Designing a minibinder against a HalOD1 output domain

How does a small protein hold on to a surface that mixes greasy side chains with acidic ones? On this site, leucines, an isoleucine and aromatic rings lie among aspartates and glutamates, across a helical stretch and a neighbouring strand. Covering the nonpolar groups releases water, but covering a charge can be costly unless it finds a partner.

Our target is a HalOD1 output domain-containing protein from an unclassified Haladaptatus: MHNSPPGQKGTPTRITPEEASSVVSAVVAAVTKDNGTKPETTLYEAIDPDALEDLYEHGRQKVTFEYADHKVTIHPDKTVVASKLST

We start from this 92-residue minibinder: SNSYKLEPEIEESENEISIYFKVNGKKPPQEIDIDAESEETFEKRLEALKGMVRFIKRRIKKGKLPPGLQITIPKDSPFRERLIKELLKELQ

Predicted starting complex, target first:
Amino acid sequence: MHNSPPGQKGTPTRITPEEASSVVSAVVAAVTKDNGTKPETTLYEAIDPDALEDLYEHGRQKVTFEYADHKVTIHPDKTVVASKLST
Amino acid sequence: SNSYKLEPEIEESENEISIYFKVNGKKPPQEIDIDAESEETFEKRLEALKGMVRFIKRRIKKGKLPPGLQITIPKDSPFRERLIKELLKELQ
Repeated sequence: MHNSPPGQKGTPTRITPEEASSVVSAVVAAVTKDNGTKPETTLYEAIDPDALEDLYEHGRQKVTFEYADHKVTIHPDKTVVASKLST
Repeated sequence: SNSYKLEPEIEESENEISIYFKVNGKKPPQEIDIDAESEETFEKRLEALKGMVRFIKRRIKKGKLPPGLQITIPKDSPFRERLIKELLKELQ
């Protein structure tokens, strides 16, 4: 397997809780910004968005999942981080 | 339902207990690390977590291959036994 030189490393995209109206909207925004375009895959294919909203309405937790070729992490303070899945 | 298998597994580590809802034996890409808070917030969070398990079951019934789910809670949480019992009941 031949390695090409790596391209420019991207910084993971962050959406703070002040930048979005909900956790679900923050996830979509983080992935859209990191991807450069809105993904064709709906969030519903990856995780139950209603349950995710209910979870963050009532508690603090860390949620990690995969959506639209991204690793998505939602922190206890509702900050969302999205980065491209490697390899 | 008979195309994909949804299997529970409980794993203990030094400080945490995890429940894995594995689909076809694969380690889930979804992970939820919950902390222990008040009884009231736990009840509502437990209802949301149950909804996520039902979501997986519904997708399997429709012939879809959903991602599995891992839920992790501290061993010293007063809610650990209820979490495990209630989430396992959702499989039945």

All structures and outcomes here are computed, and no experiment backs them.

At the outset, the binder's third strand pairs with the target's strand at K62 and T64, while its first helix lies across the target's helical stretch. Each trial is compared with the working design, the best one so far. Replacements are always in the binder.

1. Our model suggests that M52E with R59A severely hinders recognition of the target. Both sit on the binder's first helix, where M52 rests against the target's A51, L52 and L55, and R59 forms a salt bridge with its E45. The variant has no reliable pose. Pushing a carboxylate into a nonpolar patch is a likely cause, though the salt bridge is removed at the same time.

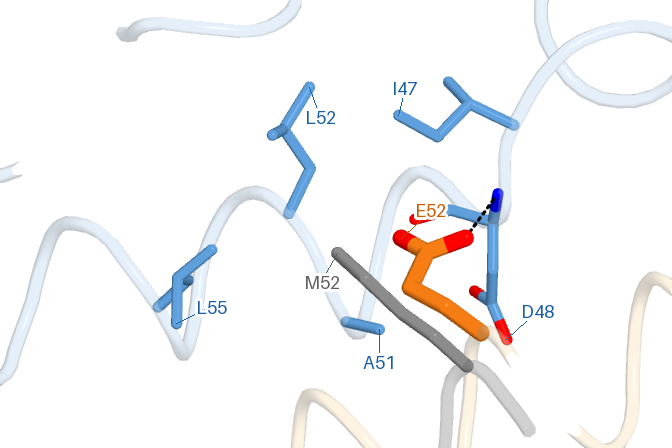
M52E beside target I47, D48, A51, L52 and L55, with the old side chain in gray, the new one in orange and target residues in blue. The close-ups each come from a single predicted structure, whose polar contacts are dashed; the description keeps to bonds found in a majority of the models.

2. After M52L and R59E, the modelled interface is plausibly as stable as before. The leucine finds the target's I47 and A51, while the glutamate makes no lasting contact. So the salt bridge appears dispensable, and position 52 can take another nonpolar residue. We keep the starting design.

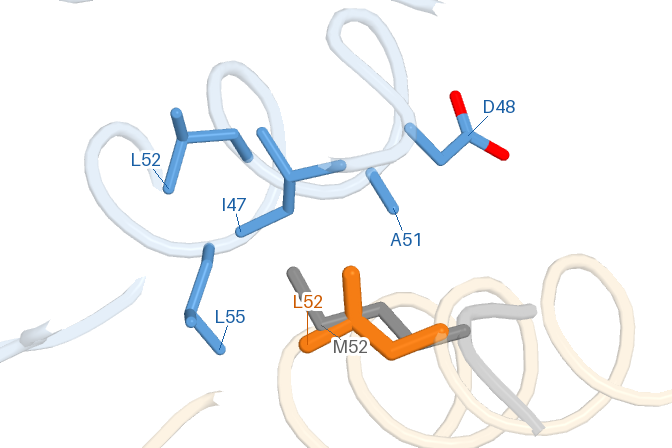
M52L with target I47, D48, A51, L52 and L55.

3. The predicted interaction of the A48K, M52I variant loses a great deal of strength against the working design. The binder's small A48 normally fits against the target's D54 and L55, and now no convincing pose emerges. Lysine might pair with that aspartate, but may simply be too long for the space. Isoleucine, branched close to the backbone, may also fit poorly, and we cannot separate the two effects.

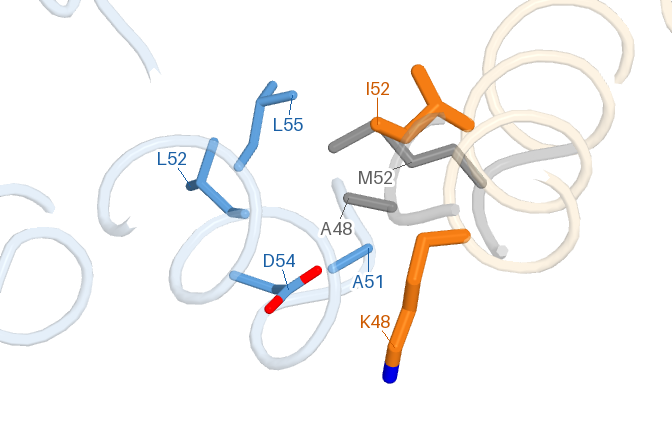
M52I and A48K with target A51, L52, D54 and L55.

4. In silico, T41E should leave affinity about where it is. This threonine on the binder's helix only grazes the target's H58, and the glutamate reaches G59 instead. Such a peripheral contact seems to add little, and the replacement is not kept.

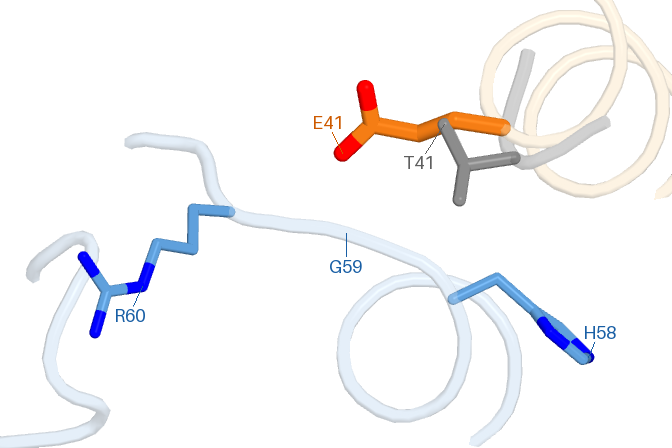
T41E with target H58, G59 and R60.

5. Should E31I be adopted, the target is expected to be held more tightly. Position 31, on the binder's pairing strand, makes the same backbone hydrogen bond to the target's T64 before and after, so the contacts do not explain the gain. Isoleucine favours strands, and the change also removes a negative charge near an acidic target; either might help. E31I enters the working design.

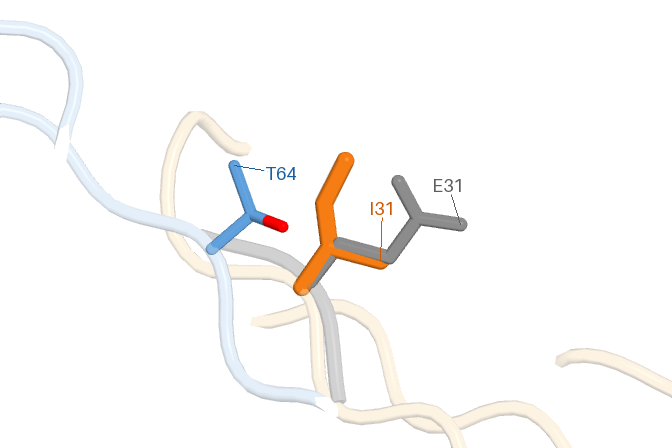
E31I with target T64.

6. With Q30L, L49A and F55L in place, predicted binding falls sharply. The binder's Q30 had reached from the strand to the target's I47 and F65. On the helix, L49 had met the target's L55, and F55 had covered its Y44, I47 and D48. No dependable pose remains. Shrinking two nonpolar side chains while removing a polar group could undermine the packing, but no single replacement can be blamed.

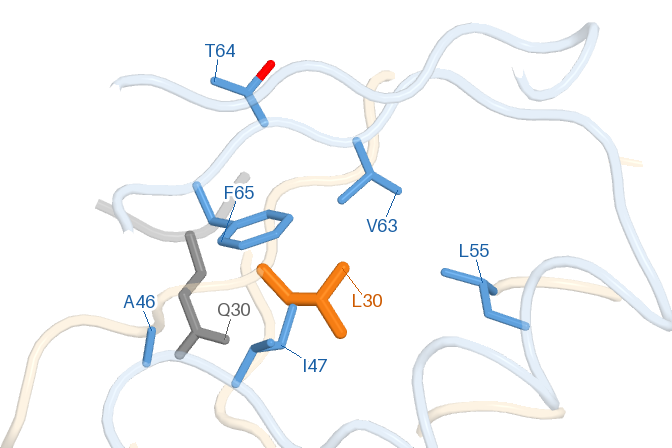
Q30L with target A46, I47, L55, V63, T64 and F65.

7. Our model suggests that R45H, M52L and R59K together greatly hinder recognition. The binder's R45 had lain along the target's L55, H58 and G59 and hydrogen-bonded to the backbone of R60. Histidine reaches only G59 and Q61. The leucine at 52 also lets go of the target's L55, and the lysine trades the salt bridge for a hydrogen bond to the backbone of E45. Since M52L was tolerated in trial 2, uncovering the target's L55 from two sides at once is a reasonable suspect.

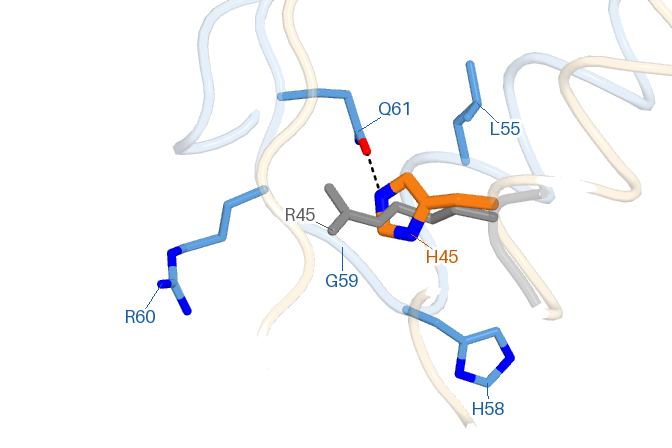
R45H with target L55, H58, G59, R60 and Q61.

8. The computed interface after D33E and R45L is plausibly more stable. On the strand, glutamate keeps the backbone hydrogen bond to the target's K62 and now also lies against that lysine. On the helix, leucine gives up the arginine's hydrogen bond but stays on the target's L55 and H58. Unlike histidine, it preserves that packing, which may be what this position needs. The two replacements share the credit, and both are carried forward.

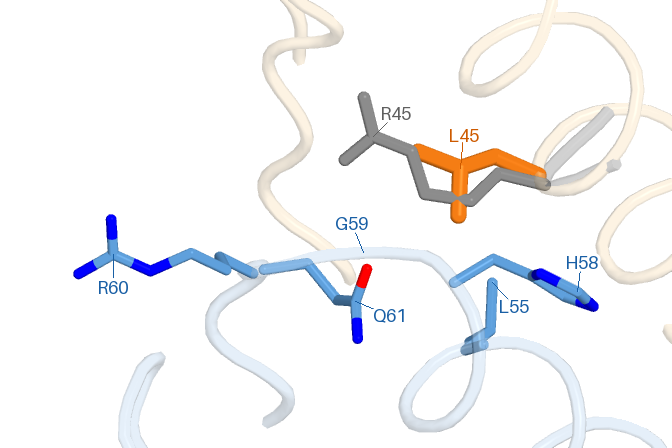
R45L with target L55, H58, G59, R60 and Q61.

9. The F55A variant is predicted to keep roughly the strength of the working design. The binder's ring had covered the target's Y44, I47 and D48, whereas alanine scarcely reaches D48. A new hydrogen bond from the binder's R59 to the backbone of the target's E45 may compensate. The ring appears optional here, though with nothing gained we retain F55.

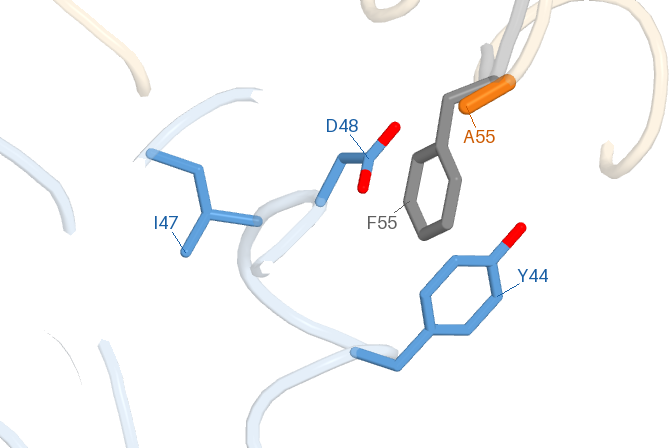
F55A with target Y44, I47 and D48.

10. In silico, I31K with T41L should not appreciably alter affinity. Lysine maintains the backbone bond to the target's T64. The leucine at 41 settles against the target's H58, while the binder's L45 loses both H58 and L55, so contacts are largely exchanged. Position 31 apparently need not be hydrophobic, and the benefit in trial 5 may have come from losing the acid. Neither replacement is kept.

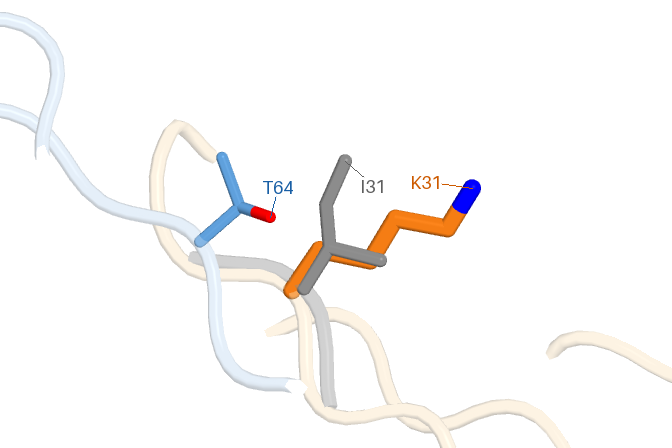
I31K with target T64.

11. Should P29Q, K44E and R59Q be adopted, the modelled hold on the target stays about equally tight. Position 29, in the loop before the binder's pairing strand, still meets the target's E66. Helix position 44 still leans on the target's H58 despite the reversed charge. Glutamine at 59 loses the salt bridge to E45 and merely brushes the target's Y44. Charge seems to matter little at these edges, and the working design stands.

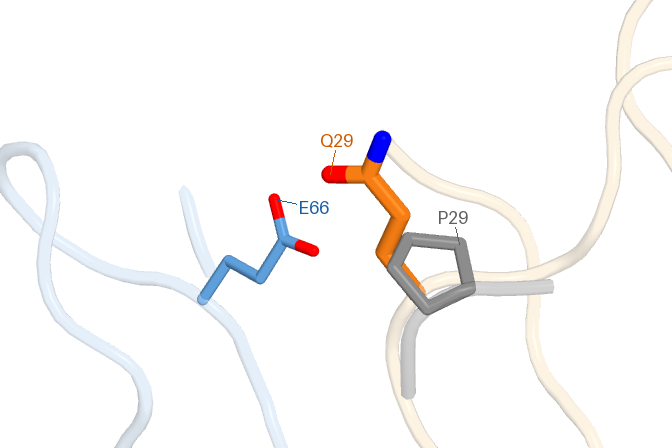
P29Q with target E66.

12. With Q30N, K44L and F55W in place, predicted binding rises. The shorter asparagine leaves the target's I47, hydrogen-bonds to the backbone of A46 and contacts F65. Leucine continues to rest on H58. Tryptophan keeps the phenylalanine's partners and extends to A46, and the binder's M52 regains the target's L52 and L55. A new polar anchor and broader packing could both contribute, but none of the replacements is tested alone. All three join the working design.

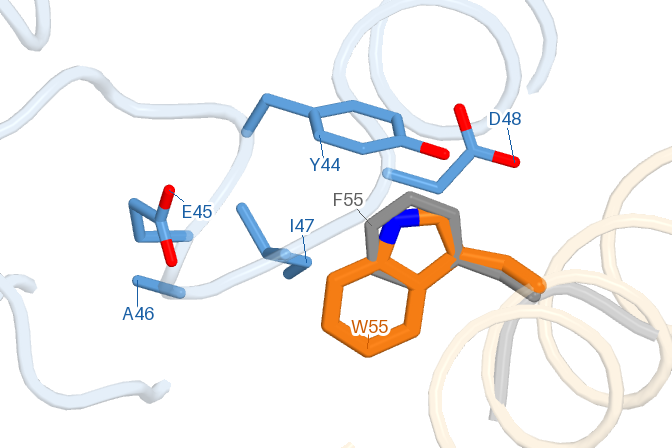
F55W with target Y44, E45, A46, I47 and D48.

13. Our model suggests that L44G with R58L hinders recognition. Glycine all but loses the target's H58. The binder's R58 had only skimmed the target's Y44 and D48, and leucine just skims Y44. The pose shifts, and the binder's N30 loses its hydrogen bond to A46 and its contact with F65. Glycine both removes a side chain and tends to loosen a helix, which makes it the likelier cause. We set the pair aside.

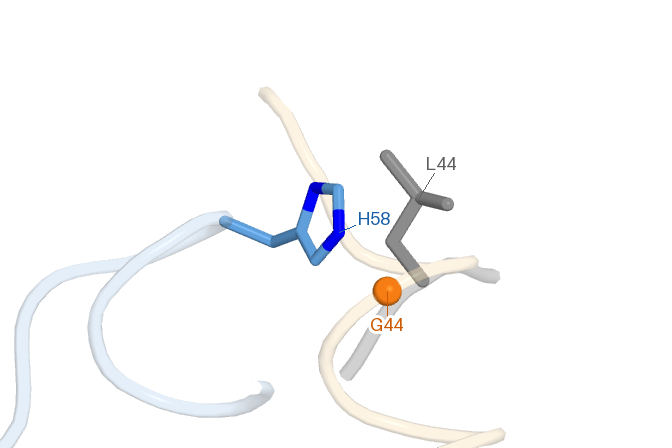
L44G with target H58.

14. After M52K and R59G, the predicted interface is plausibly far less stable. Methionine had nestled among the target's I47, A51, L52 and L55; lysine hardly even reaches A46. Glycine loses Y44 and the E45 salt bridge, and the binder's I32 comes away from the target's L55 and Q61. Because the salt bridge has proved expendable, we suspect the charge at 52, although glycine may also weaken the helix.

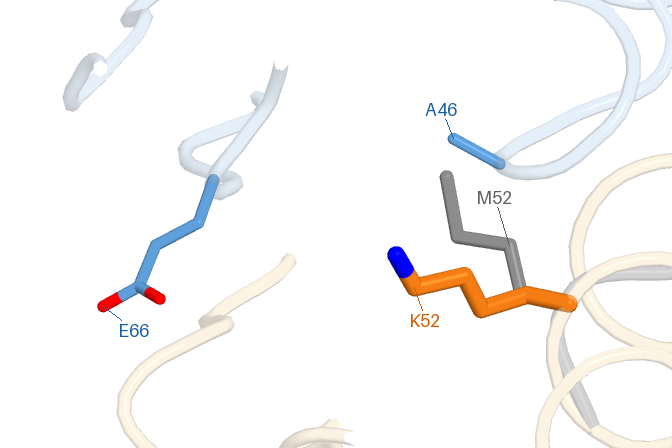
M52K with target A46 and E66, the old binder laid onto the new pose.

15. In the model, the interaction made by the G51Y, R58V, R59N variant keeps about the strength of the working design. Even a large tyrosine at binder position 51 makes only glancing contact with the target's D48 and A51. Valine and asparagine make no persistent contact, giving up what the arginines did around the target's Y44, E45 and D48. This part of the helix seems permissive, which also points to the glycine in trial 13. Nothing is carried forward.

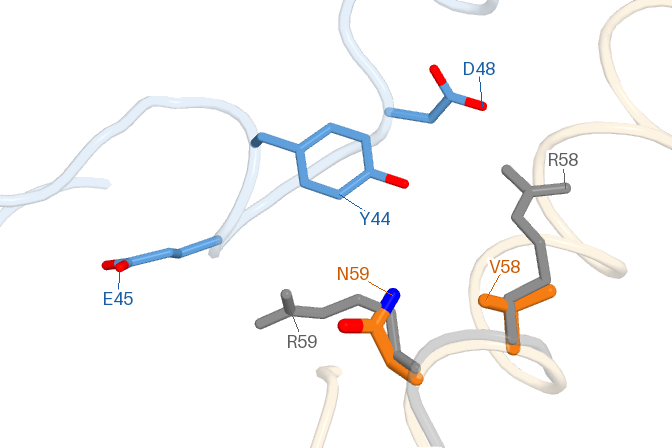
R59N and R58V with target Y44, E45 and D48.

16. In silico, E33D, M52R and R59M should lower affinity drastically. The binder's E33 had lain against the target's K62, M52 had filled the nonpolar patch and R59 had paired with E45. Now there is no trustworthy pose. Aspartate at 33 was compatible with the starting complex and position 59 accepts several residues, so the probable culprit is again a charge at 52.

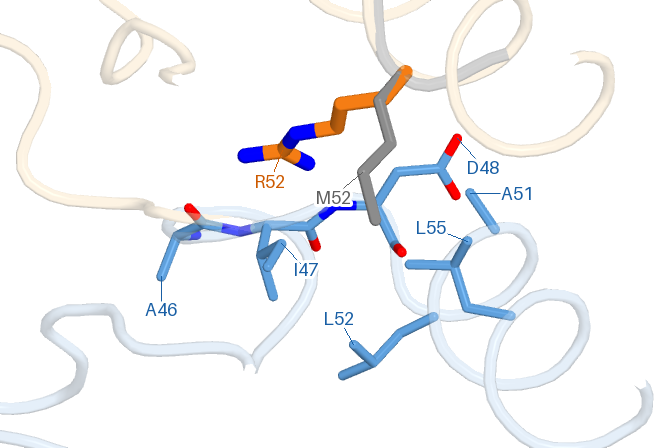
M52R with target A46, I47, D48, A51, L52 and L55, the variant laid onto the earlier design's pose.

The best design overall is the one from trial 12, carrying Q30N, E31I, D33E, K44L, R45L and F55W. It is predicted to bind far better than the start, with a confidently modelled interface.

Its sequence is: SNSYKLEPEIEESENEISIYFKVNGKKPPNIIEIDAESEETFELLLEALKGMVRWIKRRIKKGKLPPGLQITIPKDSPFRERLIKELLKELQ

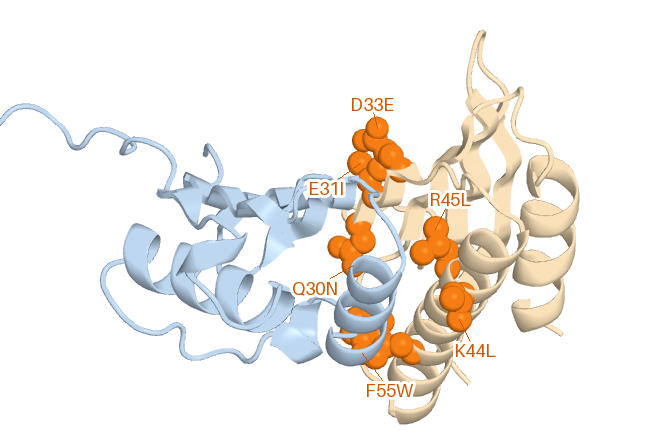
The whole final complex, with the target in pale blue, the binder in pale orange and the side chains that differ from the start as orange spheres.

So what does this target want? The predictions favor a nonpolar core over its I47, A51, L52 and L55, supplied by the binder's M52 together with I32, L45, a small A48 and L49. Methionine suits position 52, and leucine can sometimes substitute. Beside this core, they favor a strand that pairs with the target's K62 and T64 through backbone bonds, with isoleucine or perhaps lysine at 31 and glutamate at 33.

At the edges, the favored combination has N30 bonding to the backbone of the target's A46, L44 against its H58, and W55 spread over its Y44 and A46 to D48. These three were only tested together. Binder positions 29, 41, 51, 58 and 59 allow more freedom, and the salt bridge to the target's E45 appears optional.

Above all, the predictions argue against a charge at binder position 52, since every variant carrying one fares far worse, though always with other replacements. More tentatively, they argue against a bulky residue at 48, against introducing glycine into the contacting helix, and against stripping several contacts from the target's L55 at once.